Scientist: A tryptophan on one of the target's helices stands out at this site. The target is the bacterial toxin ParE1/3/4: MSVRGKRVVLRREAVRSIDDAVDHYLQEAGAAVALKFVAALEEAWRHLRDFPSTGALRYGAELTIPGLRFWPLNKFPYLVFYIEREDEVDVLLVLHGSRDIPASLQADA

The starting antibody Fv, with VH and VL each numbered sequentially, is: VH: EVQLVESGGGLVQPGGSLRLSCAASGFTLSKSYMHWVRQAPGKGLEWVAVVLSDVNNYNYADSVKGRFTISADTSKNTAYLQMNSLRAEDTAVYYCSRRESKTSDHLDYWGQGTLVTVSS VL: DIQMTQSPSSLSASVGDRVTITCRASQDTYTPLAWYQQKPGKAPKLLIYSNSKLQSGVPSRFSGSRSGTDFTLTISSLQPEDFATYYCQQTRLSRLSATFGQGTKVEIK

Modelled complex:
């Protein structure tokens, strides 16, 4: 086991999805809540850095995306979709749990 | 007391390389975003790069993508900026600055800067 | 990405004057804005964060406000120590990338 975790890398689409979520919370709840959302993302990045195999595999077979996992954000209704690579954690999207997950992921493929 | 100290600046020819260091004290890098911001002589502030020190998550300004690499070594409490393929327009004072991850959306502490001069 | 257009680029004022500096974002990101003061040969110093909140130790003559994509720094009664260059800055919270305005130099008349 490595004493160092894997670096967490965000795809452009993941960055865009995070921007949309942050804008949502800025508009709906203000800067204090938006900063808490960003803090939840930071907690998720640290968790996935150290424990990338703990995310659930629910959508991978359905969408034919090998290795696709997701990790729920603490206290926010968002899921982090990612693939564990040899040297990195490849974050594809961050989506609200009520979204059409298959449609959102297939639009990126 | 939070303190940031930049080093590694100097005179370099176009096409050359330099590595800047930002030694931090008074806080632990592992829970902070570290930024590099530069200022050409007589000009305004230009953001260069950011890293989330304990996750190695990073971003760059378009003007430096592919030439500059930001990194952090949490065991040395130090952030770095590797600058390759330097150009005259990279001449500037380079500041490192901190964003505390929990409570702030802005750069609350700044070093005093290190001068990089790119000249023939 | 976001461009910040700061105006004026310079102004001359007397001690006691009310000074207003404006920063306009190229698009509404709902992201909070910060203001910095920089004196010659010194690093920038944070004045205002989250649009209108004063950093510790900043005099109450400084204030910030927002209307849509227009952000304003006001110095209600200019003091000798306020002659400096002022910068606005937005952070894209999702990636913490920063964008600065080009600066406003406040000079003694």
């Amino acid at each position: 086991m490595s004493v160092r975790g894997k670096r967490v890398v965000l795809r452009r689409e993941a960055v865009r999805s995070i921007d949309d979520a942050v804008d949502h919370y800025l508009q709906e709840a203000g800067a204090a809540v938006a900063l808490k959302f960003v803090a939840a993302l930071e907690e998720a990045w640290r968790h996935l850095r150290d424990f990338p195999s703990t995310g659930a595999l629910r959508y991978g077979a359905e969408l034919t995306i090998p290795g696709l996992r997701f990790w729920p954000l603490n206290k926010f209704p968002y899921l982090v979709f990612y693939i564990e690579r040899e040297d990195e954690v490849d974050v594809l999207l961050v989506l609200h749990g009520s979204r059409d997950i298959p449609a959102s992921l297939q639009a990126d493929a | 007391e939070v303190q940031l100290v930049e080093s590694g600046g100097g005179l370099v020819q176009p096409g050359g390389s330099l590595r800047l260091s930002c030694a931090a004290s008074g806080f632990t890098l592992s829970k902070s975003y570290m930024h590099w911001v530069r200022q050409a002589p007589g000009k305004g502030l230009e953001w260069v790069a950011v890293v989330l020190s304990d996750v190695n998550n990073y971003n760059y300004a378009d003007s430096v993508k592919g030439r500059f690499t930001i990194s952090a070594d949490t065991s040395k409490n130090t952030a770095y900026l590797q600058m390759n393929s330097l150009r005259a327009e990279d001449t500037a004072v380079y500041y490192c600055s901190r964003r505390e991850s929990k409570t702030s959306d802005h750069l609350d502490y700044w070093g005093q800067g290190t001068l990089v001069t790119v000249s023939s | 990405d976001i461009q910040m257009t700061q105006s004026p680029s310079s102004l001359s004022a007397s001690v006691g004057d009310r000074v207003t500096i404006t920063c306009r974002a190229s698009q509404d990101t709902y992201t909070p804005l910060a203001w910095y003061q920089q004196k010659p040969g010194k690093a920038p110093k944070l004045l205002i964060y989250s649009n209108s909140k004063l950093q510790s130790g900043v005099p109450s003559r400084f204030s910030g406000s927002r209307s849509g994509t227009d952000f304003t720094l006001t110095i209600s009664s200019l003091q000798p120590e306020d002659f400096a260059t002022y910068y606005c800055q937005q952070t894209r919270l999702s990636r913490l990338s920063a964008t600065f305005g080009q600066g406003t130099k406040v000079e003694i008349k």

Colleague: That tryptophan is W45. Residues marked VH or VL are the antibody's, and the rest are the toxin's. All structures and binding effects here are computed, not measured.

Scientist: VH N56Q/VL T31N: good idea or bad idea for binding?

Colleague: Good idea; predicted affinity rises, and this becomes the working design. In CDR-H2, VH N56 grazes R7, while glutamine finds no lasting partner. In CDR-L1, VL 31 only brushes L26 either way. These contacts don't explain the gain.

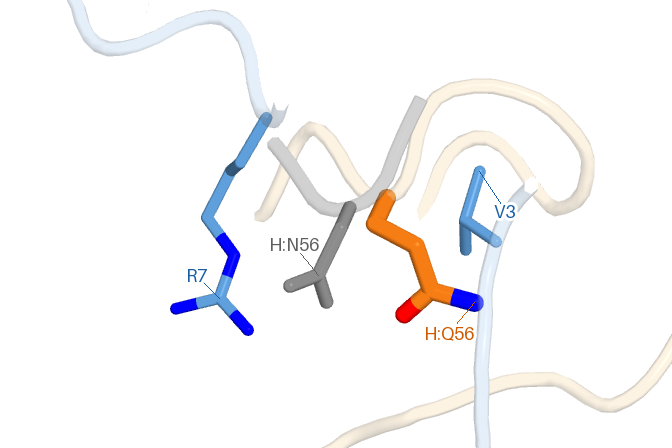
VH N56Q near V3 and R7, with the old side chain gray, the new one orange and target residues blue. Throughout, dashed lines are the polar contacts of just the one model drawn; the text counts only contacts that most of the models share.

Scientist: How does VL S94H look?

Colleague: Very poor; predicted binding deteriorates sharply, with no reliable pose. This CDR-L3 serine nestles against I18, D19 and V22 and hydrogen-bonds to D19. A histidine ring probably doesn't fit.

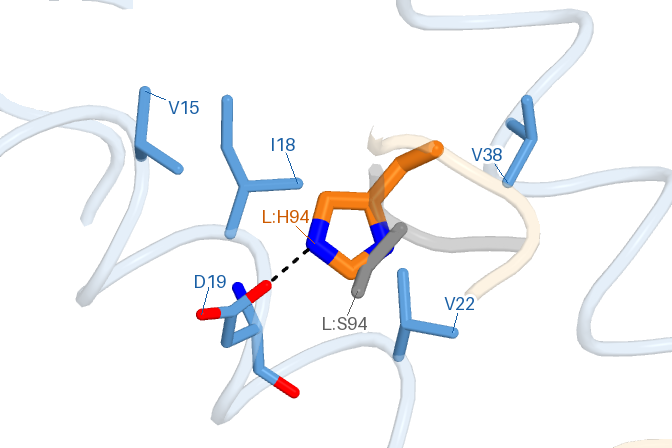
VL S94H near I18, D19 and V22.

Scientist: How does VH Y58A/S101R compare with the working design?

Colleague: It falls short in predicted affinity. VH Y58 has no steady contact, and alanine only grazes A31. In CDR-H3, VH 101 goes from brushing E42 and R46 to a salt bridge with D23, but in a different pose. Neither edit can be blamed alone.

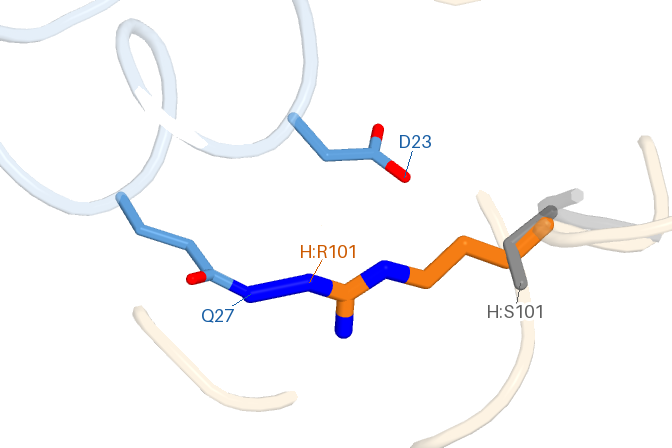
VH S101R near D23 and Q27, with the old binder laid onto the new pose.

Scientist: Is VL Y30I a good idea?

Colleague: A very bad one here; predicted binding plunges and the pose becomes uncertain. The tyrosine rests on L26 and Q27, and at this stage the interface may depend on its broad ring.

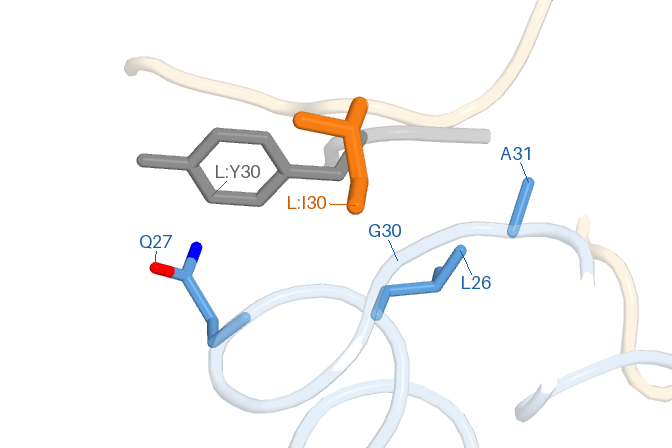
VL Y30I near L26 and Q27.

Scientist: What is the outlook for VH S101N/D105S/VL N31D?

Colleague: Unremarkable, with predicted binding about unchanged, so we don't keep it. VH N101 gains a hydrogen bond to E42, VH 105 loses a faint touch on L35, and VL D31 brings negative charge near D23. The effects may cancel.

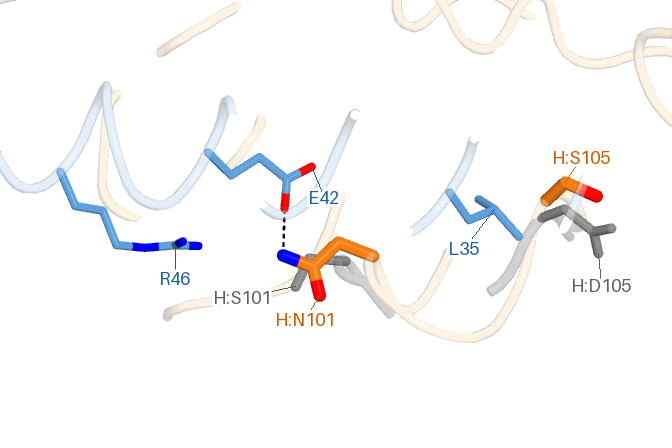
VH S101N/D105S with L35, E42 and R46.

Scientist: How does VH N57K/D105S measure up?

Colleague: Far below the working design in predicted affinity, without a dependable pose. The original residues only skim W45 and L35, respectively. Since VH D105S was tolerated in the previous combination, I suspect the lysine, whose charge may be unwelcome beside W45.

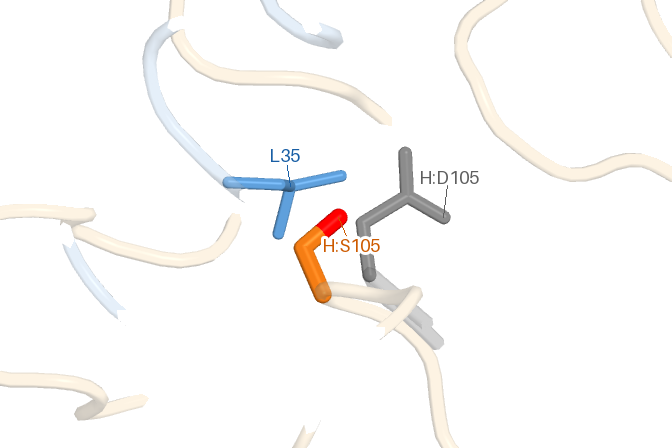
VH D105S near L35, with the variant laid onto the earlier pose.

Scientist: VH Y33F/VL Y30E/R92I: good or bad?

Colleague: Bad; predicted binding collapses, and no convincing pose emerges. Together they remove the VH Y33 hydroxyl that bonds to E42, the VL Y30 ring on L26 and Q27, and the VL R92 salt bridge to D19. Their shares can't be separated.

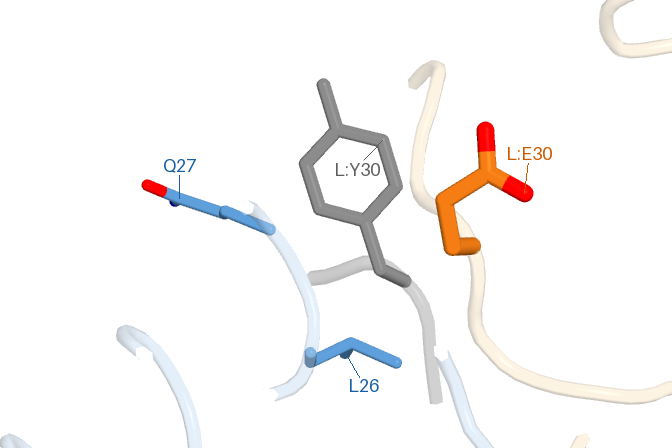
VL Y30E near L26 and Q27.

Scientist: How does VH D54W look?

Colleague: Poor; predicted binding weakens. The aspartate pairs with R46 and has a backbone hydrogen bond with R49. Tryptophan lies against W45 and R46, but the pose shifts and VL R92 loses D19. VH Q56 gains a backbone bond to V8, apparently too little compensation.

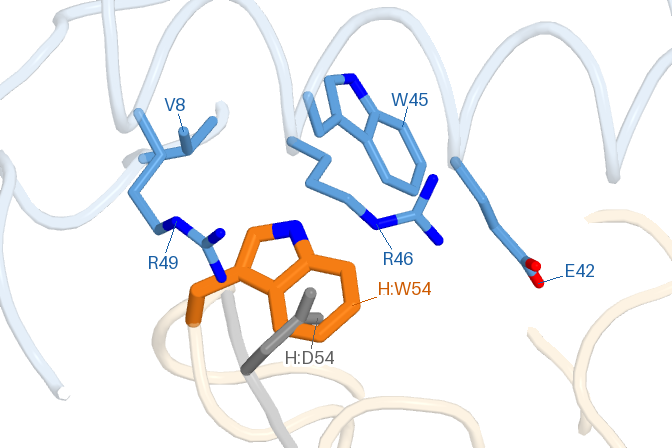
VH D54W near W45, R46 and R49, with the old binder laid onto the new pose.

Scientist: Where does VL R95L stand against the working design?

Colleague: Behind it in predicted affinity. Leucine keeps the arginine's contact with V15 but loses its salt bridge to D19. That charge seems to matter more than the extra packing that appears in CDR-H2.

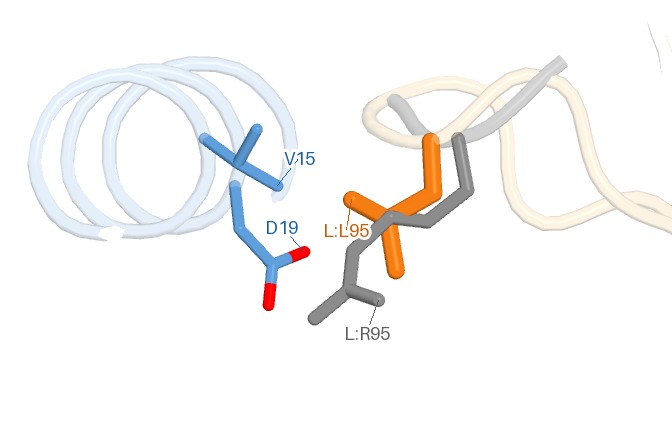
VL R95L near V15 and D19.

Scientist: Good idea or bad, VL R92G?

Colleague: Bad idea; predicted binding drops steeply, leaving no trustworthy pose. Glycine gives up the salt bridge to D19, but also the whole side chain, and may loosen CDR-L3. So this doesn't single out charge.

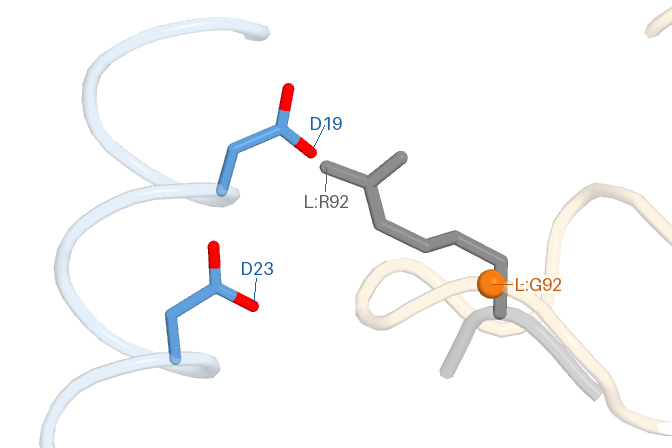
VL R92G near D19 and D23, with the variant laid onto the earlier pose.

Scientist: What are the prospects for VH N57L?

Colleague: Very promising; predicted binding improves greatly, making this the working design. Where asparagine barely reaches W45, leucine packs against V8, L10 and W45, a hydrophobic patch that plausibly prefers a nonpolar partner. The pose shifts: VH Q56 bonds backbone to backbone with V8 and VH Y58 meets R7, though VH D54 and VL S94 lose some packing.

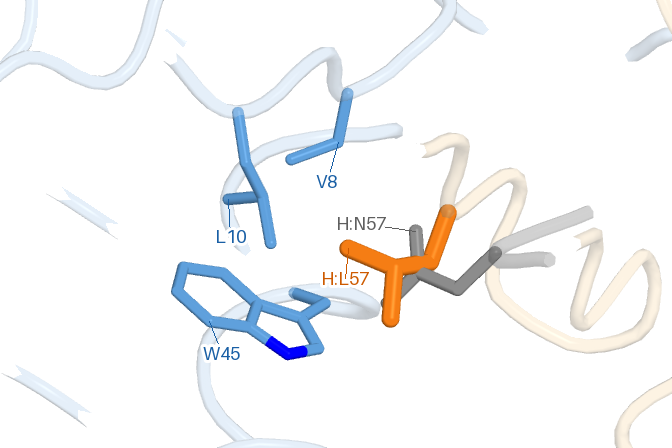
VH N57L with V8, L10 and W45.

Scientist: How does VL L96M compare?

Colleague: It trails in predicted affinity. Both side chains touch L10, V15 and I18, but VH L57 loses V8, even as VL R95 gains a salt bridge to E42. Branched leucine may fit better than flexible methionine.

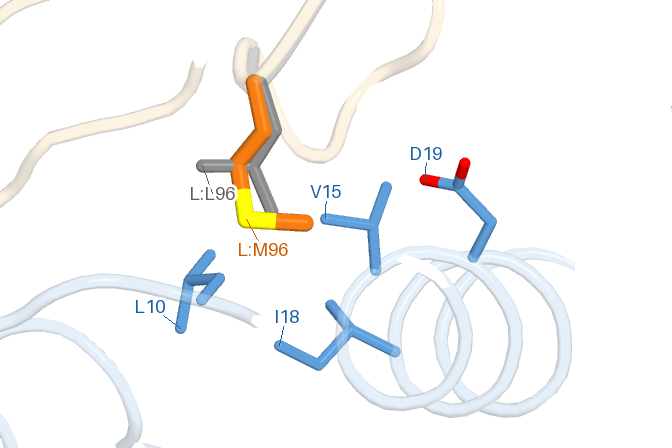
VL L96M with L10, V15 and I18.

Scientist: VL S94I: good idea or bad?

Colleague: Bad; predicted affinity falls a long way. Isoleucine packs on I18 and V22 but forfeits the D19 hydrogen bond, and VH Y58 loses its contacts with V9 and the L10 backbone. Taken with the histidine, this suggests a spot for something small and polar.

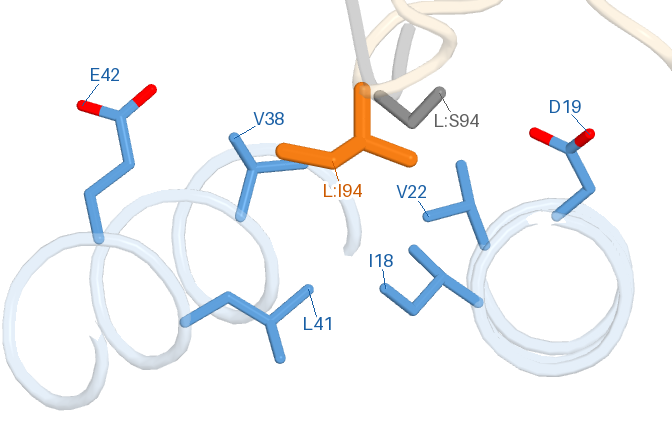
VL S94I near I18, D19 and V22.

Scientist: How does VL Y30I/N31Q look?

Colleague: Unremarkable; predicted binding holds, and the working design stays. Isoleucine covers L26 and Q27 as tyrosine does, while glutamine keeps the hydrogen bond to D23 and adds packing on D23 and L26. Either the glutamine or the improved CDR-H2 grip might explain why VL Y30I is now tolerated.

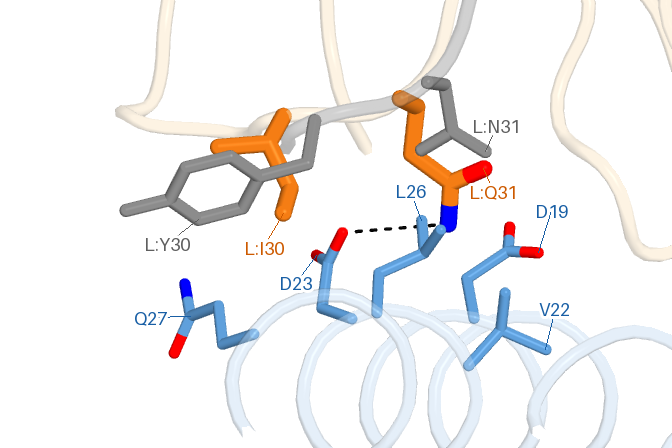
VL Y30I/N31Q with D23, L26 and Q27.

Scientist: How does VH Y33D/Y58R/VL L96Y compare?

Colleague: It falls short in predicted affinity. VH D33 loses the tyrosine's hold on E42, a fellow acid. VH R58 keeps the backbone bonds to V8 and L10 but loses V9. VL Y96 gives up V15 and hydrogen-bonds to W45. Any of them could contribute.

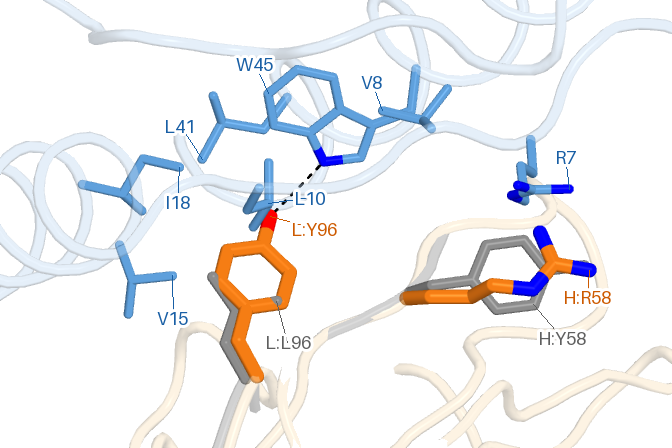
VH Y58R/VL L96Y with V8, L10, V15 and W45.

Scientist: VH S32D/VL P32K/R92Y: good idea or bad?

Colleague: Good idea; predicted affinity rises, and we carry all three forward. Neither position 32 holds a steady contact, before or after. VL Y92 still packs on D19 but gives up the salt bridges to D19 and D23, so bulk may matter more than charge there. VL T29 and VL Y30 gain hydrogen bonds to D23 as VL N31 loses its own. No single edit can take the credit.

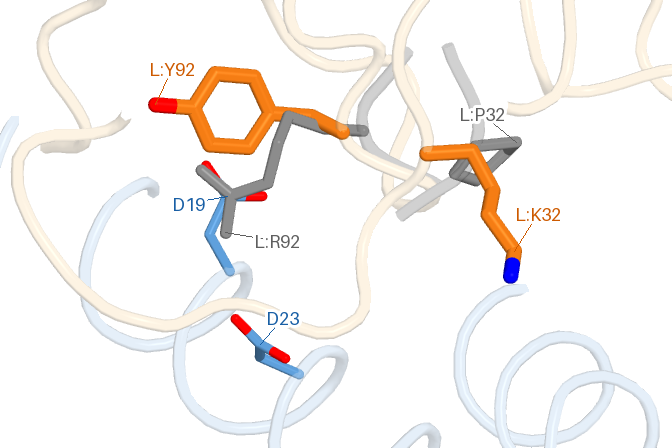
VL P32K/R92Y near D19 and D23.

Scientist: How does VL T29L look?

Colleague: Neutral; predicted binding is about the same, so threonine stays. Its hydrogen bond to D23 gives way to a glancing touch, perhaps offset by VL Y30 now packing on D23.

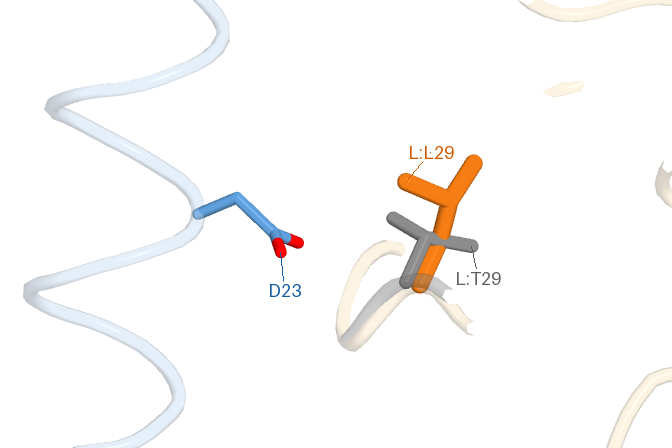
VL T29L near D23.

Scientist: How does VH L57F/VL N31E compare?

Colleague: It falls far short in predicted affinity. Phenylalanine keeps L10 and W45 but loses V8, and VH K65 loses its bond to the L10 backbone. VL 31, previously just brushing D23 and L26, now puts an acid near D19. Poor fit and repulsion could both contribute.

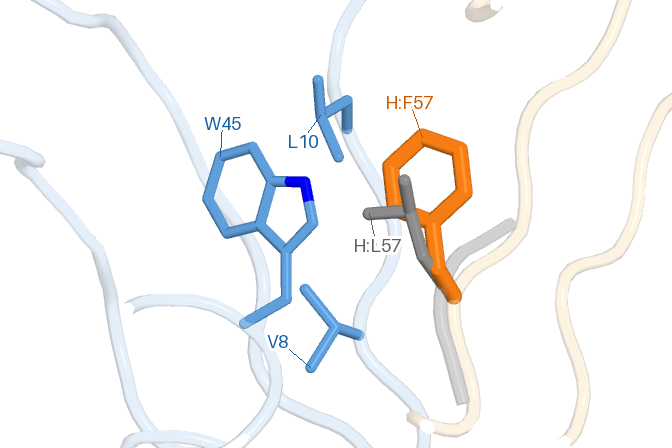
VH L57F with V8, L10 and W45.

Scientist: Which design is best overall?

Colleague: The one carrying VH S32D/N56Q/N57L and VL T31N/P32K/R92Y. It has a confidently modelled interface and is predicted to bind far better than the start: VH: EVQLVESGGGLVQPGGSLRLSCAASGFTLSKDYMHWVRQAPGKGLEWVAVVLSDVQLYNYADSVKGRFTISADTSKNTAYLQMNSLRAEDTAVYYCSRRESKTSDHLDYWGQGTLVTVSS VL: DIQMTQSPSSLSASVGDRVTITCRASQDTYNKLAWYQQKPGKAPKLLIYSNSKLQSGVPSRFSGSRSGTDFTLTISSLQPEDFATYYCQQTYLSRLSATFGQGTKVEIK

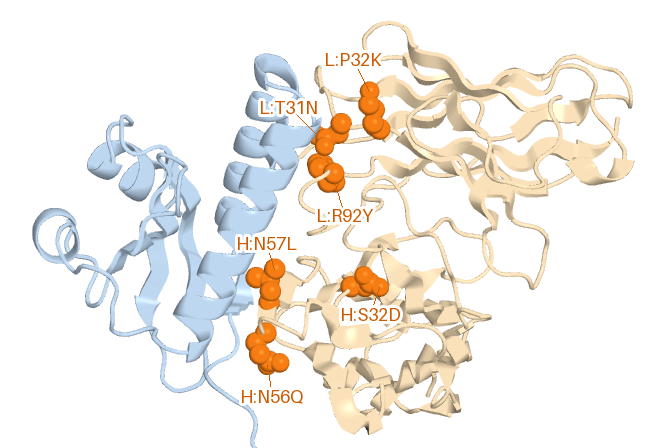
The final complex, with the target pale blue, the binder pale orange and changed side chains as orange spheres.

Scientist: So what does this target want?

Colleague: The predictions favor leucines on its hydrophobic surface: VH 57 against V8, L10 and W45, VL 96 against L10, V15 and I18, and VL 93, never varied, against V22, L26, A34 and L35. Beside these, VH Q56 and VH Y58 pair with the target's strand through their backbones.

Around that core, they favor an acid at VH 54 for R46, tyrosine at VH 33 and arginine at VL 95 for E42, and a small serine at VL 94 for D19. VL 92 seems to need a substantial side chain, though not necessarily a charged one, and tyrosine is the safer choice at VL 30.

They argue against bulk at VL 94, glycine at VL 92 and methionine at VL 96. Less certainly, since these came in combinations, avoid lysine or phenylalanine at VH 57 and acids facing D19, D23 or E42.